# Side-chain changes in a nanobody against PhoU

The target was the phosphate-specific transport system accessory protein PhoU from Bacillota.

Target sequence: MVRHAFDVSLENLNLDLVRMASAVEKSIDQSILALKNKDIELAKKVVEEDDIIDDMNAEIEAKCIRLIATQQPLAKDLRLITSILKMITDLERIADQSADISELMLNIREEDYIKPLIDVPKAAEVAREMVKEAIDAYVNKDVELAKKVCKKDEIVDEYYETILMDLKNLMKKNPDNIEQGIILIQVAKYIERISDHATNLAEWVIYIITGKHETLNF

Starting nanobody, numbered sequentially along its chain: QWQLVESGGGLVQAGGSLRLSCTASGFTTPIFFRGWYRQTAGNEREWVAFILRSGEIDYADSVEGRFTISRDNAKNTVYLQMNSLKPEDTAVYYCAALSFDEEIHLPQFYWGQGTPVTVSS

Co-folded model of the target and the binder:
């Protein structure tokens, strides 16, 4: 493959990655909206549409591997394709967590939540912003934005600890709160995992730009 | 320790057929890709055929319609059926796998020892 055709293939991969990331951001937003409103039909839609994101993941993976197999790219190009392969894994995991949040919501039998959902949507908003910012950093080759994303993980961790403490207190106060309390703790844990994966996205952006493996968590 | 063990090469007349096989063992990370490459004297290795983890297959233009790649996941083996062989198919054929190296977290090609194929006119 001549260099121009290779560059076109890379550009198409970038477009596919951005498209996949947009679908994942939408999945996060819709899972939390469904949770907030107890919207059963929206939650089912989030679960169903995970298959579309799985298909995007498979298609991008195949394109990346074909490029490696047929072009045997060197150094910088290999680093870019490898980072795309790693980023789609994290994006797929984020989408899985979003679908899992919707499945958990579908298991809550009560019409009312045991507490107003205030910190859970706020934590989810930070996690979704981290995903968007990681992809913006990728598109703009912005190392400083990627580093900012990595630091934002602490905000979600703090929300998780607050949510956990509040739910534990509600479960101690009234044993009838235990079943829903456990479900909401798991929702908060999935949001924390979304932010962890968003941190991984940002670390791969840093790797693409700098060539250095600074804070990769494997 | 990982291994890629090739077999099936040799000498054949033009128009003839050969079947290559390659068995993988000892890989600790997922294999994205199994494939065949070939190398003639003084040239770099060129890809011939591969099969992705997904099951998708591709062939180099020079062999499409004549060669068939297949796999047996139970035996962890890939095959290259080479039909209608031409003198220009003469090369050392290498089995390849693509997987991540656990220490450096980059894709690495893993190569068999190579099996010579000679197609006489």
């Amino acid at each position: 493959m001549v260099r121009h055709a290779f560059d076109v293939s890379l550009e198409n991969l970038n477009l596919d990655l951005v498209r996949m990331a947009s679908a994942v951001e939408k999945s996060i937003d819709q899972s939390i909206l469904a949770l907030k409103n107890k919207d059963i039909e929206l939650a089912k839609k989030v679960v169903e549409e995970d298959d579309i994101i799985d298909d995007m993941n498979a298609e991008i993976e195949a394109k990346c591997i074909r490029l490696i197999a047929t072009q045997q790219p060197l150094a910088k190009d290999l680093r870019l394709i490898t980072s795309i392969l790693k980023m789609i894994t994290d994006l797929e995991r984020i989408a899985d967590q979003s679908a899992d949040i919707s499945e958990l919501m579908l298991n809550i039998r009560e019409e009312d939540y045991i507490k107003p959902l205030i910190d859970v949507p706020k934590a989810a908003e930070v996690a979704r912003e981290m995903v968007k910012e990681a992809i913006d950093a990728y598109v703009n080759k912005d190392v400083e934005l990627a580093k900012k994303v990595c630091k934002k993980d602490e905000i979600v961790d703090e929300y998780y600890e607050t949510i956990l403490m509040d739910l534990k207190n509600l479960m101690k106060k009234n044993p009838d709160n235990i079943e829903q309390g456990i479900i909401l703790i798991q929702v908060a844990k999935y949001i924390e995992r979304i932010s962890d994966h968003a941190t991984n996205l940002a670390e791969w952006v840093i790797y693409i730009i700098t060539g250095k493996h600074e804070t990769l968590n494997f | 320790q990982w291994q890629l063990v090739e077999s099936g090469g040799g000498l054949v007349q033009a128009g003839g057929s050969l079947r290559l096989s390659c068995t993988a063992s000892g890989f600790t990370t997922p294999i994205f890709f199994r494939g065949w490459y070939r190398q003639t004297a003084g040239n770099e290795r060129e890809w011939v055929a591969f099969i992705l983890r997904s099951g998708e297959i591709d062939y180099a233009d020079s062999v499409e319609g004549r060669f068939t790649i297949s796999r047996d996941n139970a035996k962890n083996t890939v095959y290259l059926q080479m039909n209608s062989l031409k003198p220009e198919d003469t090369a050392v054929y290498y089995c390849a796998a693509l997987s991540f190296d656990e220490e450096i977290h980059l894709p690495q090609f893993y190569w068999g020892q190579g099996t010579p194929v000679t197609v006489s006119s």

Nothing here was measured: the structures were computed, and every statement about binding was inferred from them.

## The CDR loops around target I65 and I68

Each candidate was made from and compared with the parent, the best design up to that point. The first carried L52F in CDR2, replacing a leucine that lay against target A62 and I65. The change was predicted to impair binding, and the starting design remained the parent. No reliable placement emerged for the candidate, so its contacts were unknown. A rigid phenyl ring may have been too bulky for the space that leucine filled.

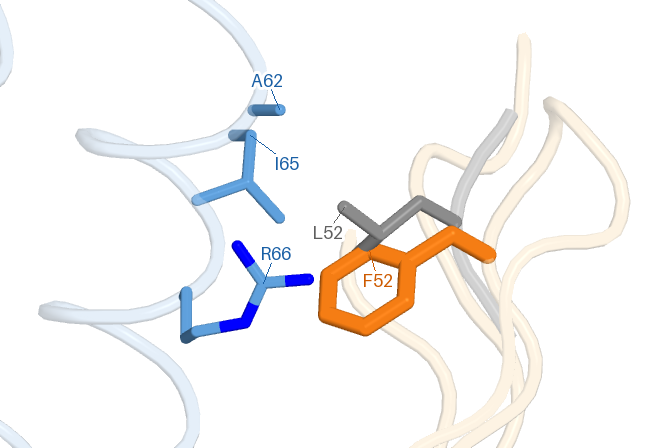
The L52F change beside target A62, I65 and R66, with the old side chain in gray, the new one in orange and target residues in blue. Here and below, any dashes link polar atoms that lie close in one sampled model; some don't hold up in repeat predictions, and the text doesn't count them.

In CDR1, F32E put a glutamate in place of a phenylalanine that rested on target I65. This candidate was a far poorer predicted binder and was set aside. Its position on the target was uncertain. The change probably removed a useful hydrophobic contact while bringing a carboxylate, which is costly to strip of water, up to a nonpolar side chain.

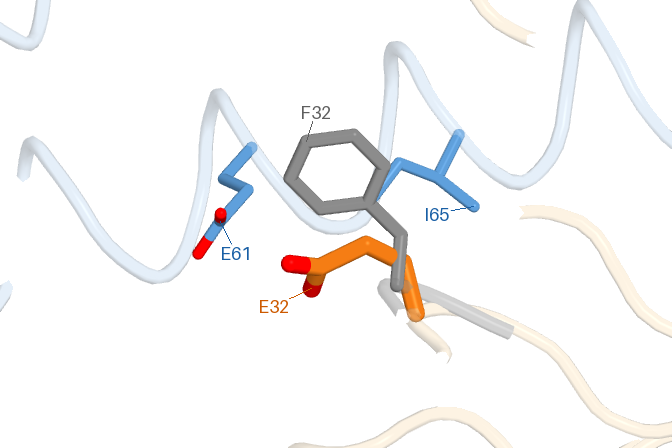
The F32E change, shown with target E61 and I65.

The next candidate combined I57E in CDR2 with F109T in CDR3. Binder I57 had no consistent partner, whereas F109 touched target I68 and Q72. The pair was predicted to impair binding severely and was dropped. The complex could not be modelled with confidence. Shrinking an aromatic contact residue to a small, polar threonine was a plausible cause, but an effect of the new charge at position 57 could not be excluded.

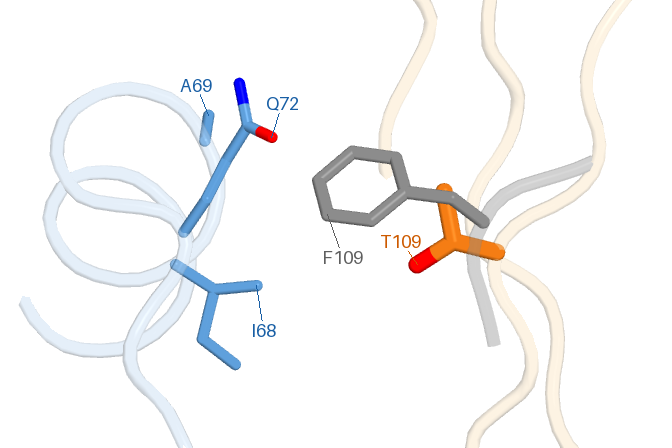
The F109T change near target I68, A69 and Q72, with the candidate superimposed on the parent's pose.

F32Y added a hydroxyl to the binder ring that met target I65. The modelled interface improved, and this candidate became the parent. Y32 still lay on I65, while in CDR3, H105 gained contact with target H213 and L106 with target L78. Unlike glutamate, tyrosine preserved the aromatic surface. Its own contacts did not explain the gain, which may have reflected a small shift in how the nanobody sat.

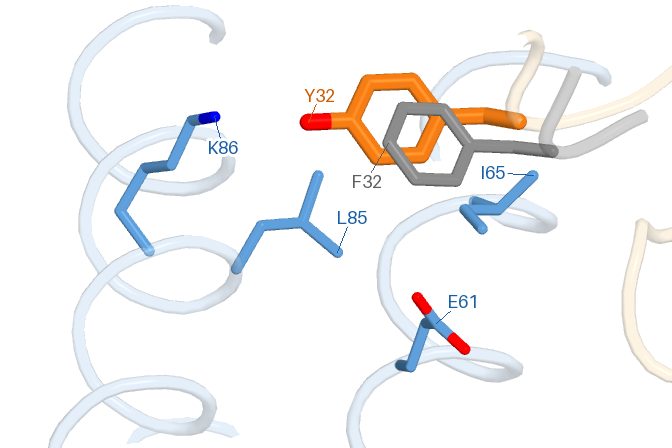
The F32Y change among target E61, I65, L85 and K86.

## CDR3 and the target's C-terminal region

H105Y altered a binder histidine that leaned on target H213 and formed a backbone hydrogen bond with target Y207. Predicted binding was essentially unchanged, so the parent was kept. Y105 reproduced these interactions, suggesting that the larger ring found nothing more to engage.

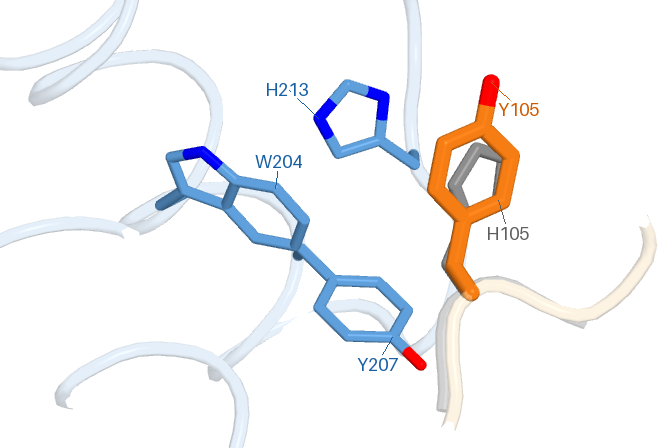
The H105Y change beside target W204, Y207 and H213.

H105L was then paired with P107L. The histidine touched target Y207 and H213, and the proline sat against target L78 and T82. This candidate was expected to be a much stronger binder, and both changes were carried forward.

L105 kept the histidine's interactions and also packed against Y207. L107 nestled among target I68, T82 and L85 and made a backbone hydrogen bond to T82. Elsewhere, binder Y32 reached target E61, and binder L98 reached target I65. The leucines probably covered nonpolar surface more fully, and replacing proline also freed a backbone NH able to donate a hydrogen bond. Neither change was examined alone, so the credit belonged to the pair.

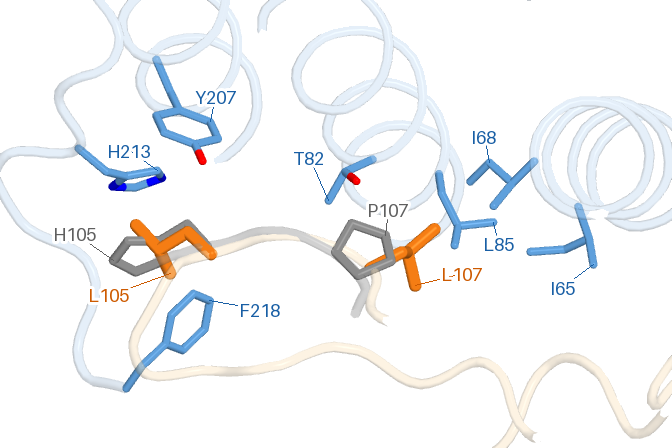
The H105L and P107L changes, with target residues including I68, T82, L85, Y207 and H213.

E102Y replaced a CDR3 glutamate that made no lasting contact with PhoU. The modelled interface was about as good as before, and the change was not retained. The tyrosine only grazed target L216, probably burying too little surface to matter.

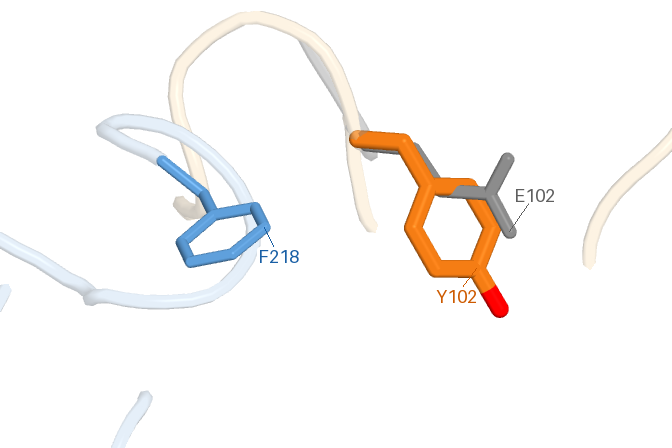
The E102Y change, shown with target F218.

## The helix bearing R66 and the edges of the interface

In CDR1, F33M exchanged a phenylalanine lying across target I65 and A69 for methionine. The result was a better predicted binder, which became the parent. M33 touched only I65, but contacts appeared elsewhere: framework R45 formed a backbone hydrogen bond with target Q72, binder D58 packed against target R66, and binder F109 met target A69. The slimmer, more flexible side chain may have let the surrounding surfaces settle closer together.

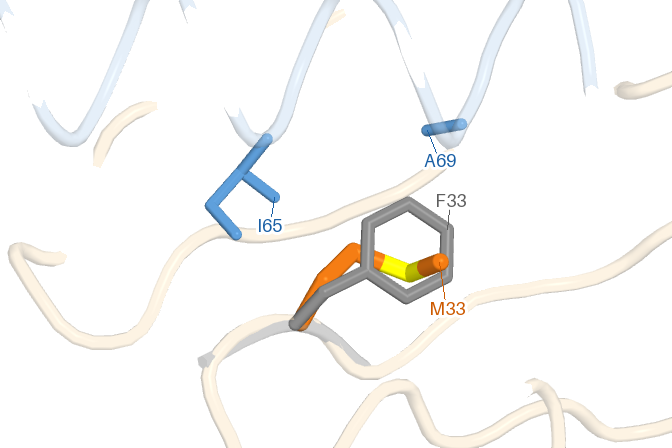
The F33M change next to target I65 and A69.

D58E lengthened a CDR2 aspartate that lay against target R66 and formed a salt bridge with it. The candidate was expected to bind about as well as the parent, which stayed in place. E58 maintained both the packing and the salt bridge, so the flexible arginine apparently accommodated either length of acid.

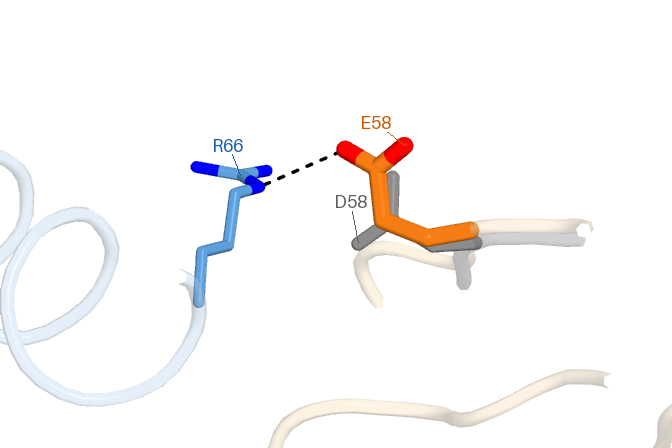
The D58E change beside target R66.

Another candidate joined E56Y in CDR2 to L106Y in CDR3. In the parent, E56 formed a salt bridge with target R66, and L106 rested on target L78 and R79. The modelled interface deteriorated sharply, and the pair was discarded.

Y56 lost the salt bridge and merely brushed target A62, while Y106 touched R79 and target Y207 but no longer L78. Binder Y32 also lost target E61 and L85, and binder R45 lost its bond to target Q72. The missing charge, the bulkier ring at position 106, or both could have displaced the nanobody.

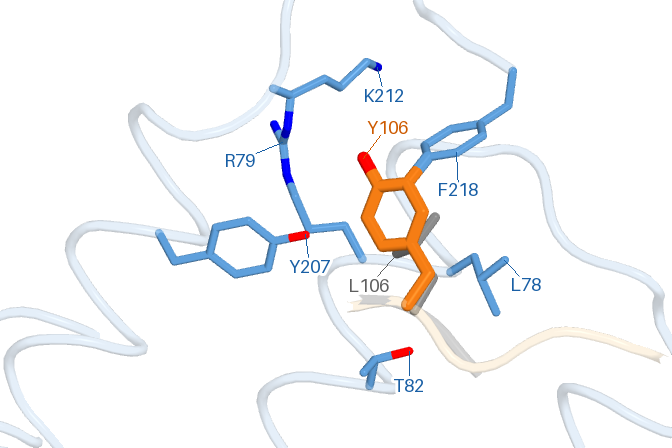
The L106Y change, with target residues including L78, R79, T82 and Y207.

I104Y changed a CDR3 residue that engaged target Y207 through a backbone hydrogen bond. It was predicted to leave binding much the same and was not adopted. The bond persisted with tyrosine, consistent with a position that contributed mainly through its main chain.

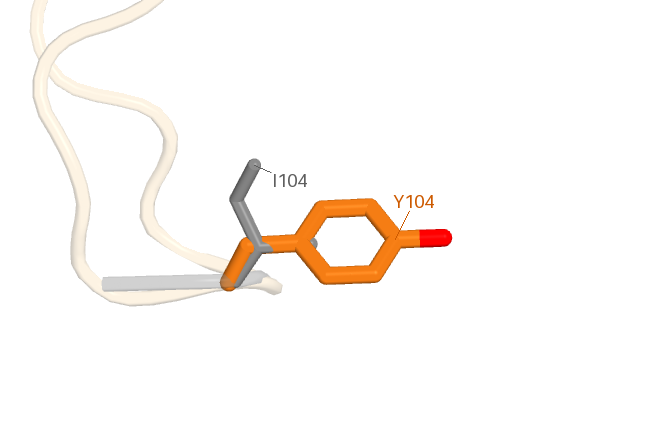
The I104Y change, with no target residue near enough to be drawn.

L106M substituted methionine for the binder leucine on target L78 and R79. This gave a comparable predicted binder, and the parent was retained. M106 held the same partners, although neighbouring L107 lost its packing against target T82. A flexible nonpolar chain of similar size seemed an adequate substitute for leucine.

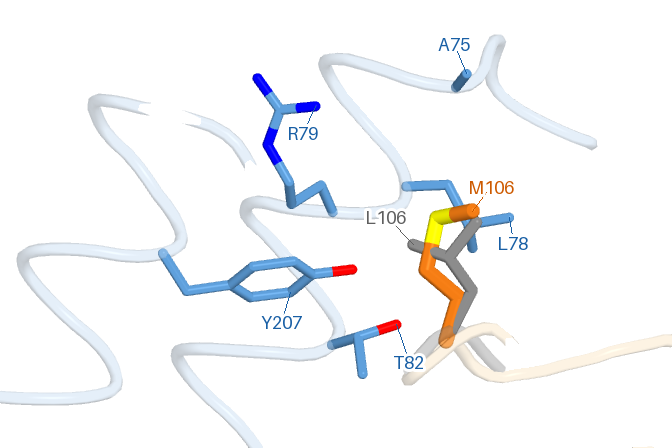
The L106M change among target A75, L78, R79, T82 and Y207.

P30E in CDR1 and Q108K in CDR3 together introduced charges at positions with no regular target partner. The modelled interface neither improved nor deteriorated appreciably, and neither change was kept. Binder L107 again lost its packing on target T82. The new side chains did not engage PhoU, which probably explained why their charges mattered so little.

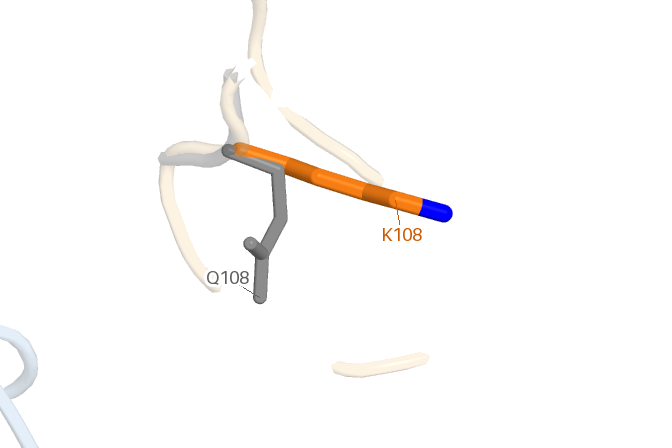
The Q108K change, with no target residue close enough to appear.

## CDR1 and CDR2 beside target I65 and R66

D58A trimmed away the binder carboxylate that paired with target R66. Predicted binding stayed about level, and the parent was unchanged. A58 had no persistent contact, but binder E56 now packed against R66 in addition to forming its salt bridge. That nearby acid may have made the aspartate dispensable.

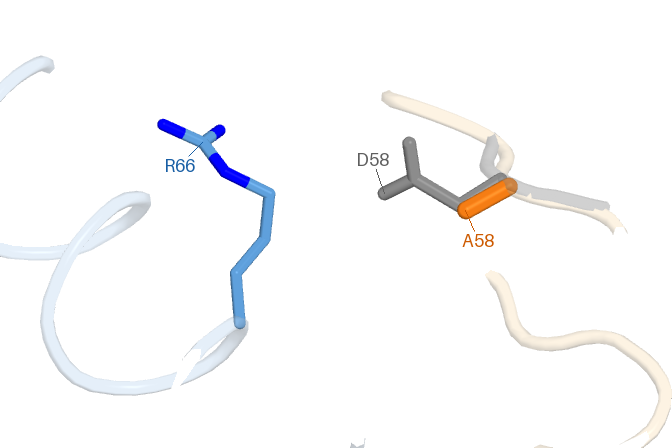
The D58A change, shown with target R66.

D58M replaced the same salt-bridging aspartate with a longer, uncharged side chain. The candidate was expected to be a binder of similar strength and was not carried forward. M58 lay along target R66 without an ionic bond. Because aspartate, glutamate, alanine and methionine all fared alike, the salt bridge from position 58 appeared to add little.

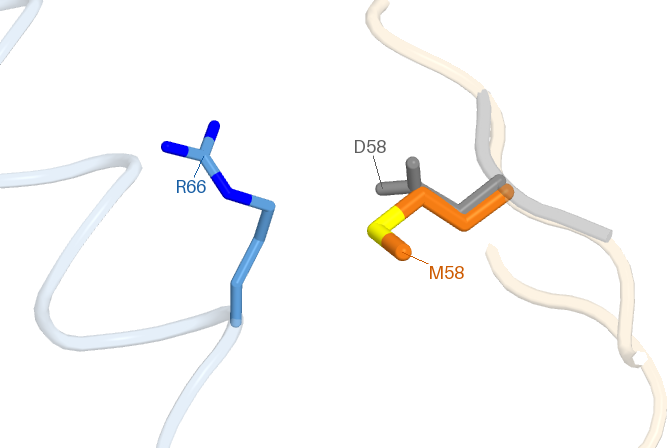
The D58M change next to target R66.

Y32W and F50Y enlarged two of the binder's aromatic residues at once. Y32 touched target E61, I65 and L85, and F50 covered target R66, A69 and T70. This candidate was expected to be a weaker binder, so the parent stood.

W32 kept the tyrosine's partners, but Y50 no longer reached T70. The salt bridge from binder E56 to R66 disappeared, as did the packing of binder D58 on R66 and the bond from binder R45 to target Q72. Either the larger indole or the added hydroxyl might have disturbed the fit, and their effects could not be separated.

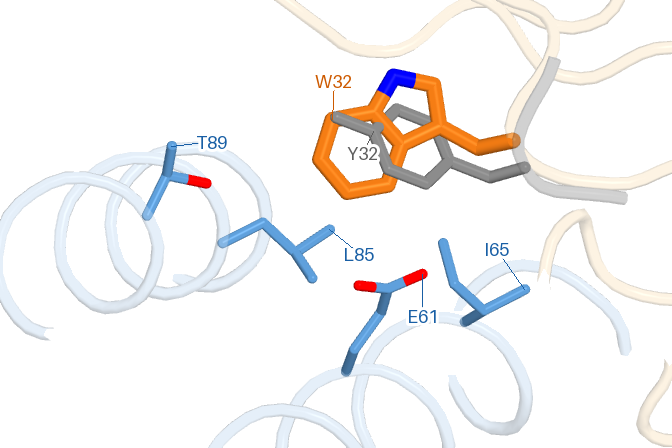
The Y32W change among target E61, I65, L85 and T89.

## The whole interface

The best design overall carried F32Y, F33M, H105L and P107L. It was a far better predicted binder than the starting nanobody, and its interface was modelled with confidence.

Final nanobody: QWQLVESGGGLVQAGGSLRLSCTASGFTTPIYMRGWYRQTAGNEREWVAFILRSGEIDYADSVEGRFTISRDNAKNTVYLQMNSLKPEDTAVYYCAALSFDEEILLLQFYWGQGTPVTVSS

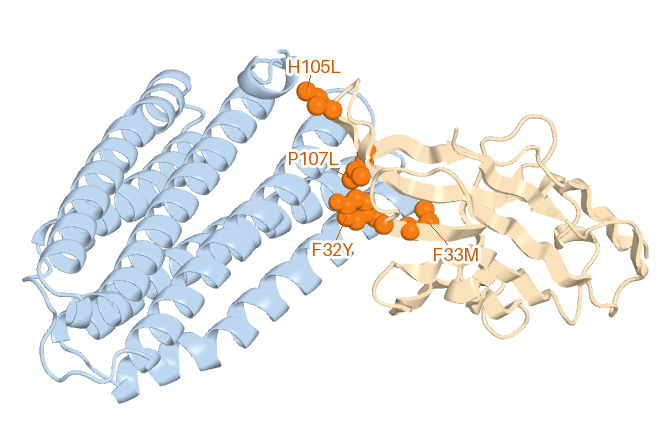
The final complex, with PhoU in pale blue, the nanobody in pale orange and the side chains that differ from the start as orange spheres.

The predictions favored a binder that covered target I65, I68 and A69 with well-fitted, largely nonpolar side chains: tyrosine at position 32, methionine at 33, leucine at 52 and 98, and phenylalanine at 50 and 109. In CDR3 they favored leucines at 105 and 107 together, the former against target Y207 and H213 and the latter against target I68, T82 and L85. Position 106 accepted leucine or methionine, and backbone hydrogen bonds tied the loop to T82 and Y207.

Around this core, binder R53 paired with target E61 and binder E56 with target R66. Keeping the acid at 56 looked prudent, although it was never changed alone. Binder Y37, R45, W47 and F100 also made contacts but, like R53 and L98, were not varied. Position 58 was tolerant, and the changes at 30, 102, 104 and 108 offered no predicted advantage.

The predictions argued against glutamate at 32 and phenylalanine at 52. They also disfavored, as pairs, I57E with F109T, E56Y with L106Y, and Y32W with F50Y. Overall, the models of this PhoU surface appeared to reward a close nonpolar fit more than added aromatic bulk.